User: An arginine sits on a strand of my target, the effector component of propane 2-monooxygenase, just beyond a histidine and a tyrosine. What makes a minibinder better against this surface?

The target sequence is MTSVGGLDSTYNFVGIVMARSAEGDAVADALRGKPGVEIIQQPAFWDIRAADKLEIDYDEVSEELGIDVDAYTIQHEMSTHYGRMVTTDDKLILFGDPIEAMNFLNGDT

The starting binder, 76 residues long, is SNFTIVTEVFGVKIIHDYKPGHYQFYLHPLHPGQDLSEEESIKLNKLKLRVKRFINENPDKVTRERIEEIVREVLQ

Modelled complex:
């Protein structure tokens, strides 16, 4: 298995591109330091990536932002994303494997 | 009425997954070091929003050909 940039990834990395708004900053702050998560600050965006799956816990973002956050709050400030998005009651998940995402939607995997 | 459109541009696959009441726009990188420039990211967001707007305003007229036309117009 070959990796680039310190992530043990292949061509199927996942990622989210967040506007540098209060909400986007809170998402970046909630994810900073988590294992396998790379955060790159761009002039207009946060570029946040992980190898196979990225989970964004609404409560963790809410703590950073100071108000309640749900999937809509995050999606409103999201430019684009890599991987298939699934939203649950407590988190937004990006799957690099679309089959895994589809299995999640049809059941508890 | 269900379909998937894939376009390869800017080092990514752009994926439009459509079924009635359910549309998702997402990317797959073609290599591990893939970066989109700011200009490319803006263009892809523009594409996503145009397709979402079309679907929202014309739910009974969504076809593969109509979405492919939007893709060509934005990505030309």
């Amino acid at each position: 298995m070959t990796s680039v940039g310190g992530l043990d990834s292949t061509y199927n990395f996942v990622g989210i591109v967040m506007a540098r708004s209060a909400e986007g900053d809170a998402v970046a702050d909630a994810l900073r330091g988590k294992p396998g998560v790379e955060i790159i600050q761009q002039p207009a965006f946060w570029d946040i990536r992980a190898a196979d799956k990225l989970e964004i816990d609404y409560d963790e973002v809410s703590e950073e932002l100071g108000i309640d956050v749900d999937a809509y709050t995050i999606q409103h400030e999201m430019s684009t994303h890599y991987g298939r998005m699934v939203t649950t009651d407590d988190k937004l998940i990006l799957f690099g494997d679309p089959i895994e995402a589809m299995n999640f939607l049809n059941g508890d995997t | 009425s269900n379909f998937t459109i894939v376009t390869e541009v800017f080092g990514v696959k752009i994926i439009h997954d459509y079924k009635p009441g359910h549309y998702q726009f997402y990317l797959h990188p073609l290599h591990p070091g893939q970066d989109l420039s700011e200009e490319e990211s803006i263009k892809l967001n523009k594409l996503k929003l145009r397709v979402k707007r079309f679907i929202n305003e014309n739910p009974d007229k969504v076809t593969r050909e109509r979405i492919e036309e939007i893709v060509r117009e934005v990505l030309q």

Model: We can compare each mutant with the best design so far, beginning with your starting binder. All structures and outcomes here are a model's predictions, plausible but not verified by measurement.

User: Is binding impaired by Phe25Tyr/Leu30Phe in the binder?

Model: Yes, it's predicted to be impaired. The mutations add a hydroxyl on the third strand and an aromatic ring in the following loop. Neither design can be placed reliably on the target, so contacts can't tell us which is responsible.

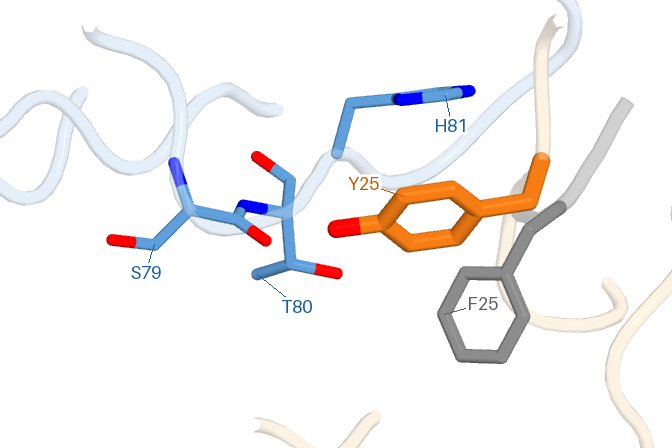
Phe25Tyr near target Ser79, Thr80 and His81, with the old side chain gray, the new one orange and target residues blue. Dashes in these pictures mark polar contacts in a single prediction; only those that persist from model to model count as bonds in the text.

User: What's the verdict on Ser41Leu?

Model: Neutral, with predicted binding about unchanged. A small polar residue in the binder's first helix becomes larger and hydrophobic, but the docking remains uncertain. Serine stays.

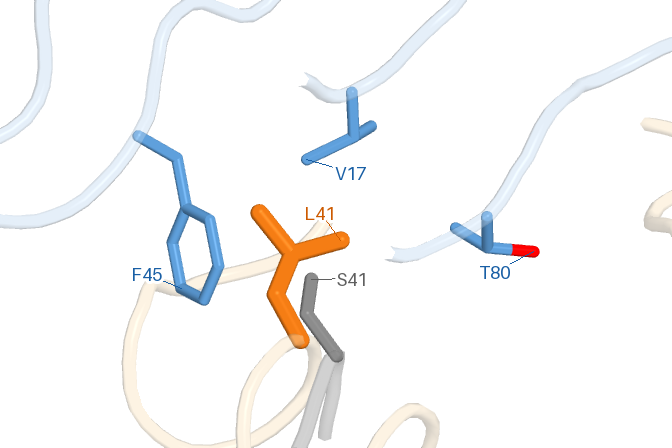
Ser41Leu with target Val17, Phe45 and Thr80.

User: Is the interaction with the target likely to be reinforced by Tyr26Arg?

Model: No, the model suggests it's undermined. The binder's third strand trades an aromatic ring for a flexible, positively charged side chain. Either the lost ring or the added charge could matter, and there are no dependable contacts to decide between them.

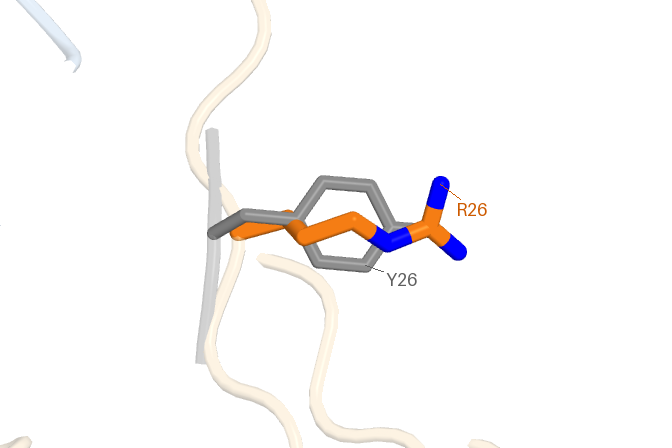
Tyr26Arg, with the old binder overlaid on the new pose and no target residue near enough to draw.

User: Does the binder bind the target better with Leu30Phe alone?

Model: No, it's predicted to bind worse. Neither version has a settled position, so the cause is unclear. This loop mutation is unfavourable by itself, though, and may account for the earlier result with Phe25Tyr/Leu30Phe.

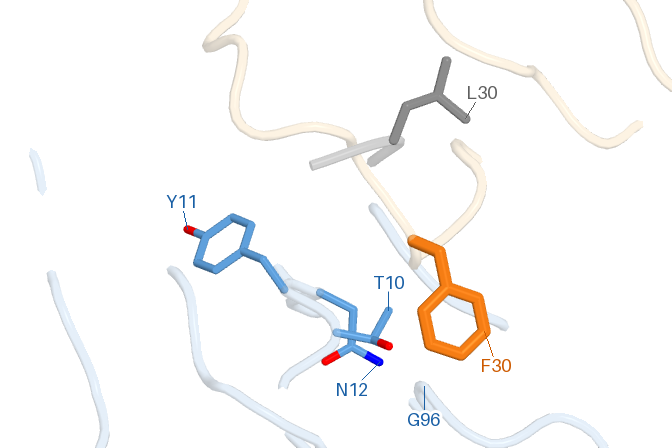
Leu30Phe, overlaid on the new pose, with target Thr10, Tyr11, Asn12 and Gly96.

User: Say what Gln24Ser does to the interaction with the target.

Model: It loosens the modelled interaction. Serine keeps this third-strand position polar but has much less reach than glutamine. That may be the problem, though neither complex is defined well enough to show a lost contact.

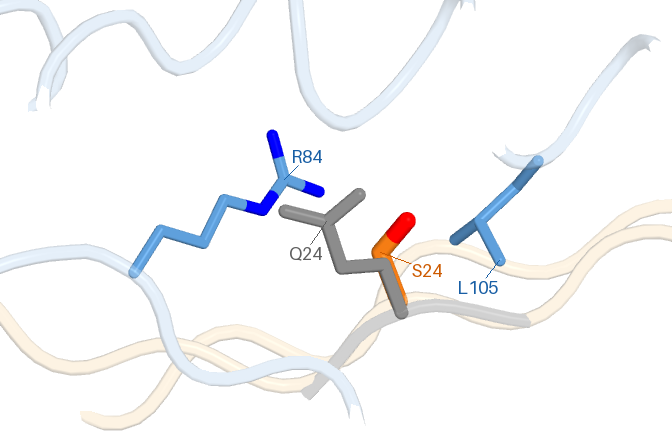
Gln24Ser, overlaid on the new pose, with target Arg84 and Leu105.

User: Is binding impaired by Tyr26Arg/Glu38Pro?

Model: Yes, it's expected to be impaired. The strand arginine now comes with a proline in the binder's first helix, and the placement is again unresolved. Since Tyr26Arg is unfavourable alone, the proline needn't be to blame.

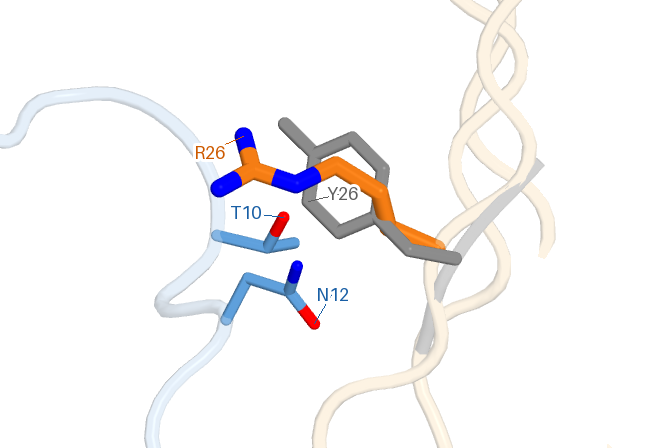
Tyr26Arg from the double mutant, overlaid on the new pose, with target Thr10 and Asn12.

User: What's the verdict on Gln34Tyr?

Model: Unfavourable, with weaker predicted binding. A flexible amide in the binder's loop gives way to a bulky ring. No trustworthy contacts explain the loss.

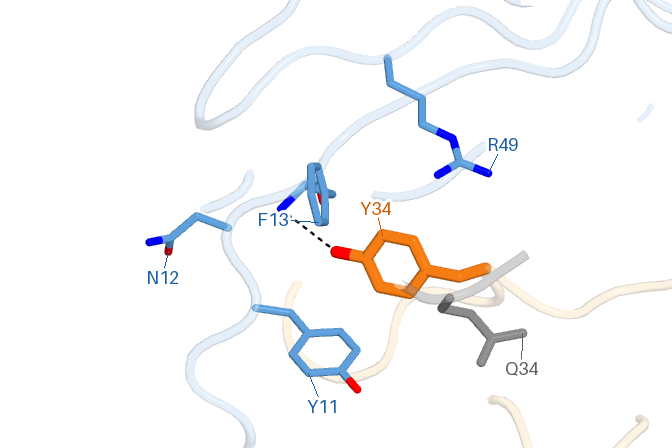
Gln34Tyr with target Tyr11, Asn12, Phe13 and Arg49.

User: Is the interaction likely to be reinforced by Gln34Gly?

Model: No, it's predicted to be undermined. Glycine removes the side chain and frees the backbone. With both a larger and a smaller residue faring worse, glutamine may offer a useful balance of size and polarity, but the binding geometry is too uncertain to confirm that.

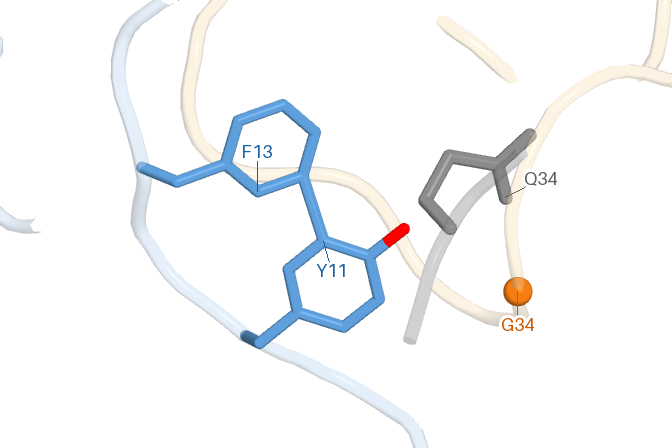
Gln34Gly with target Tyr11 and Phe13.

User: Does the binder bind better with Glu38Ala in its first helix?

Model: No, about the same in the model. The glutamate's contacts are undefined in the starting design, while alanine just grazes target Phe45. That seems too little to help, and the starting binder remains the best design so far.

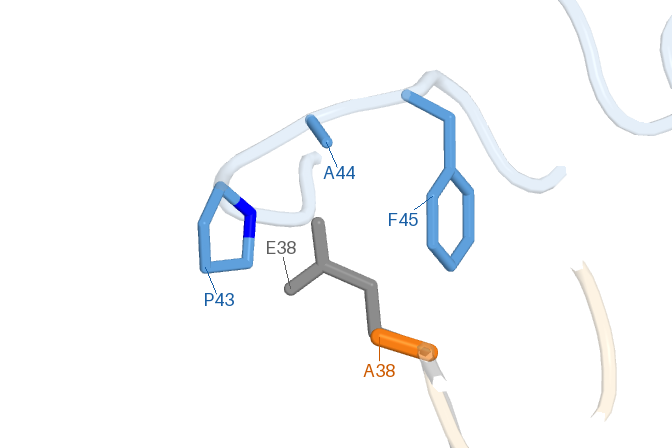
Binder Glu38Ala with target Pro43, Ala44 and Phe45.

User: Say what Gln24Leu/His31Met does to the interaction.

Model: It loosens the predicted interaction. Polar residues on the binder's third strand and following loop both become hydrophobic. No clear binding mode emerges, and their effects can't be separated.

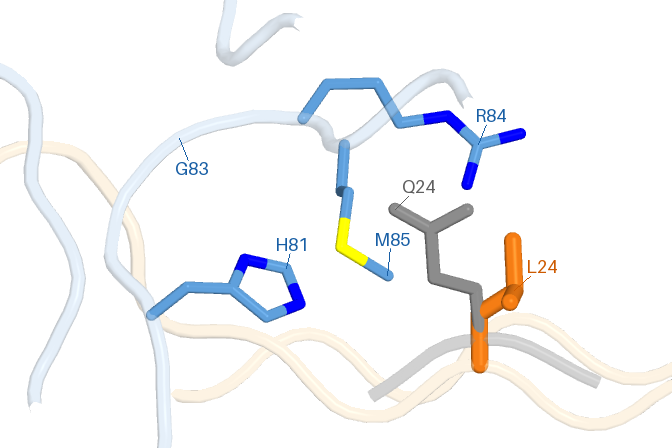
Gln24Leu with target His81, Gly83, Arg84 and Met85.

User: Is binding impaired by His31Tyr?

Model: No, it's predicted to be preserved. This binder loop position seems to tolerate a larger ring, although what it touches is uncertain. With no gain, the mutation isn't kept.

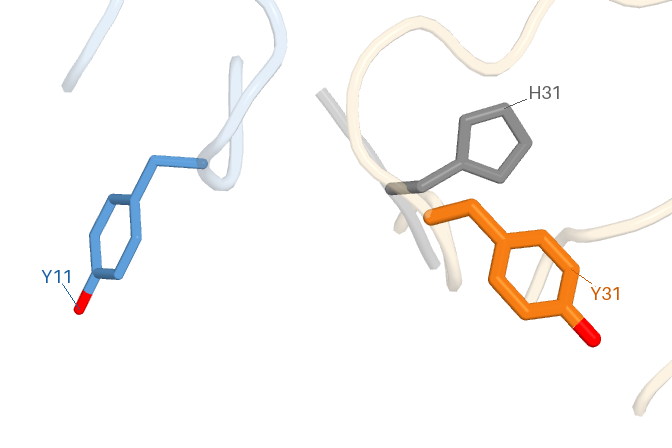
His31Tyr with target Tyr11.

User: What's the verdict on Val12Ile?

Model: Unfavourable: computed binding is weaker. Isoleucine adds only a methylene group on the binder's second strand, and both residues normally suit strands. Without a reliable complex, the loss goes unexplained.

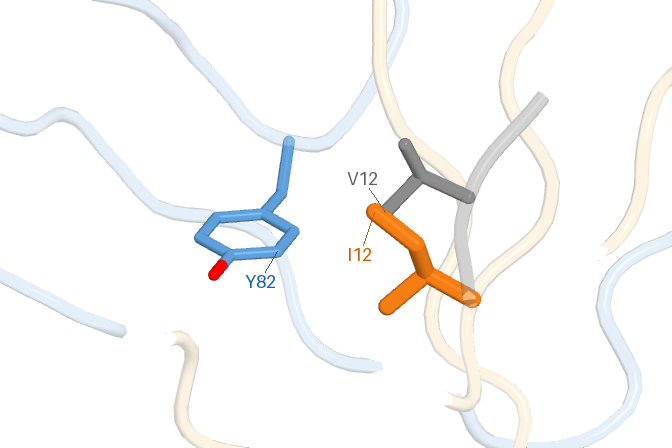
Val12Ile with target Tyr82.

User: Is the interaction likely to be reinforced by His22Phe?

Model: Yes, it's predicted to be reinforced. The histidine version has no settled placement, whereas Phe22, on the binder's third strand, rests against target Arg84. A phenyl ring can pair well with arginine's flat, positively charged end, which may help anchor the binder. This mutant becomes the best design so far.

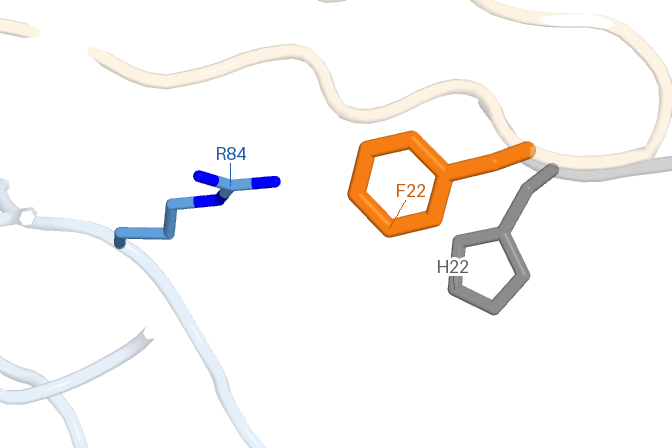
His22Phe with target Arg84.

User: Does that design bind the target better with Tyr26His/Pro32His?

Model: No, it's predicted to bind far worse. Beforehand, binder Tyr26 lies against target His81, Gly83 and Arg84, while loop residue Pro32 brushes target Thr10, Phe13 and Arg49. Afterwards, the binder has no dependable placement. A smaller ring may cover the target strand less well, and losing proline may slacken the loop, but neither effect is isolated.

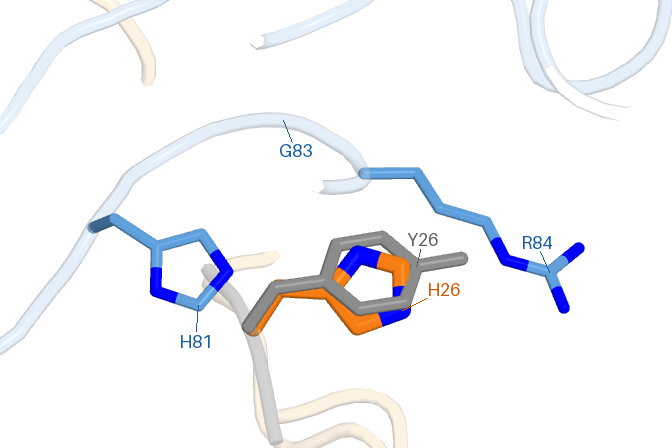
Tyr26His, overlaid on the earlier pose, with target His81, Gly83 and Arg84.

User: Say what Gln24Glu/Leu27Phe does to the interaction.

Model: It greatly loosens the modelled interaction. Binder Gln24 sits against target Arg84 and Met85 and hydrogen-bonds to the Met85 backbone. Binder Leu27 pairs its backbone with target His81 and Gly83 and leans on Tyr82. The mutant loses this defined arrangement. Glutamate lacks glutamine's hydrogen-bond donor, and phenylalanine might crowd the paired strands, so either could contribute.

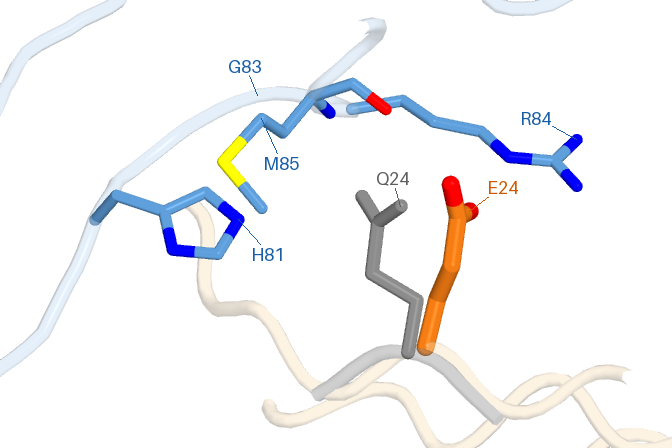
Gln24Glu, overlaid on the earlier pose, with target His81, Gly83, Arg84 and Met85.

User: Is binding impaired by Asp17Glu?

Model: Not at all; it's predicted to be greatly enhanced. Asp17, on the binder's second strand, already forms a salt bridge with target Arg84. Glutamate keeps the bridge and also packs against the arginine. As the charge is unchanged, the extra methylene probably helps through reach and fit. Asp17Glu joins His22Phe in the best design so far.

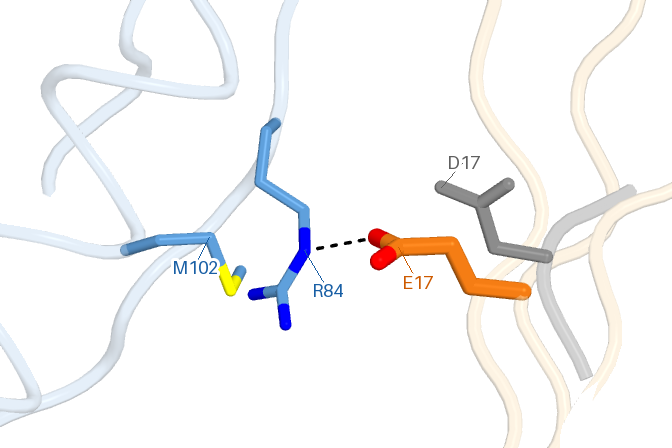
Asp17Glu with target Arg84 and Met102.

User: What's the verdict on His31Lys/Asp35Arg?

Model: Very favourable: predicted binding improves greatly. In the binder's loop, Asp35 forms a salt bridge with target Arg49 but lies near the negative charge of target Asp47. Arg35 instead bridges to target Glu38 and rests on Ile40, although it is close to the similarly charged Arg49. Binder position 31 stays peripheral, with histidine skimming target Ser3 and Phe13, and lysine skimming Thr10, Tyr11, Phe13 and Arg49.

The binder also shifts. Its Pro29 and Gln34 stop packing against target Phe13, and Pro29 settles against target Asn12, Gly83 and Gly96. The new salt bridge and the repositioning may both help, but neither mutation can take the credit alone. Both are carried forward.

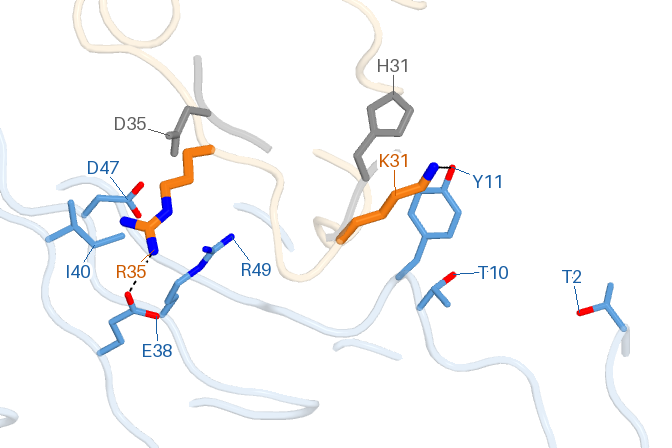
Asp35Arg and His31Lys with target Thr10, Tyr11, Glu38, Ile40, Asp47 and Arg49.

User: Is the interaction likely to be reinforced by Gln24Ser/Glu38Pro in this binder?

Model: No, it's predicted to be severely undermined. Binder Gln24 hydrogen-bonds to target His81 and the Met85 backbone, packing against both and Arg84. Binder Glu38 lies along target Pro43, Ala44 and Phe45 and hydrogen-bonds to the Ala44 backbone. The mutant can't be docked with confidence. Serine is probably too short for glutamine's role, and proline can't reproduce glutamate's side-chain hydrogen bonding, but their shares of the loss are unknown.

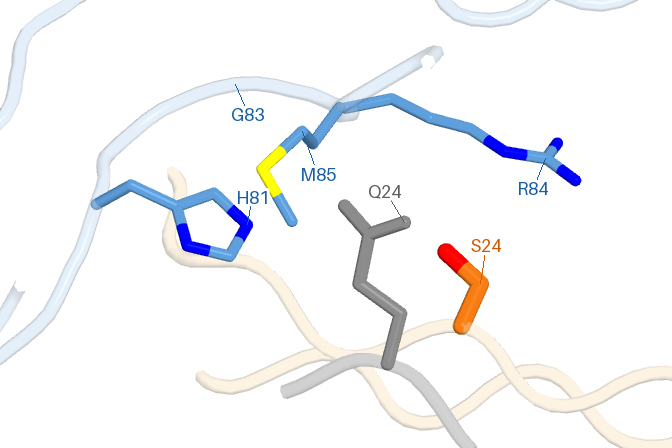
Gln24Ser with target His81, Gly83, Arg84 and Met85.

User: Which design is best overall?

Model: The one carrying Asp17Glu/His22Phe/His31Lys/Asp35Arg. It is predicted to bind far better than the starting binder, with a confidently modelled interface.

Its sequence is SNFTIVTEVFGVKIIHEYKPGFYQFYLHPLKPGQRLSEEESIKLNKLKLRVKRFINENPDKVTRERIEEIVREVLQ

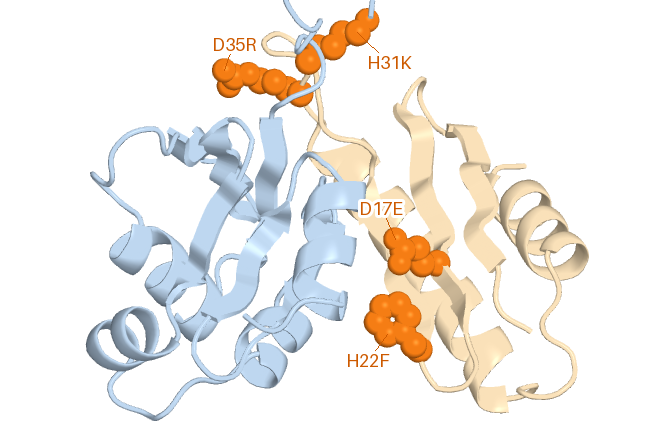
The whole final complex, with the target pale blue, the binder pale orange and side chains that differ from the start as orange spheres.

User: What does this target want from a binder?

Model: The predictions favour a binder strand paired with the target backbone at His81 and Gly83. Binder Leu27 supplies that pairing, supported by an aromatic Tyr26 and the long, neutral amide of Gln24. Around target Arg84, they prefer glutamate to aspartate at binder position 17 and phenylalanine to histidine at 22, although Phe22 isn't among the final design's main contacts.

In the binder's loop, Pro29 and Pro32 provide compact packing, while Leu30 touches target Tyr82 and pairs its backbone with target Phe13. Binder Lys31 and Arg35 are favoured as a pair, with the arginine reaching target Glu38 and Ile40. The backbones of binder Gln34 and Leu36 hydrogen-bond to target Arg49 and Gln42, respectively. From the helix, binder Glu38, Ser41 and Ile42 cover target Phe45, while the polar Asn45 and Lys48 meet target Ser79.

The predictions argue against serine at binder position 24, arginine at 26, phenylalanine at 30, isoleucine at 12, and tyrosine or glycine at 34, each unfavourable alone in the starting design. Proline at 38 is suspect, but appears only alongside other unfavourable mutations. The largest losses all come from double mutants that alter binder Gln24 or Tyr26, so the predictions favour preserving those residues and tuning side-chain reach and charge around them.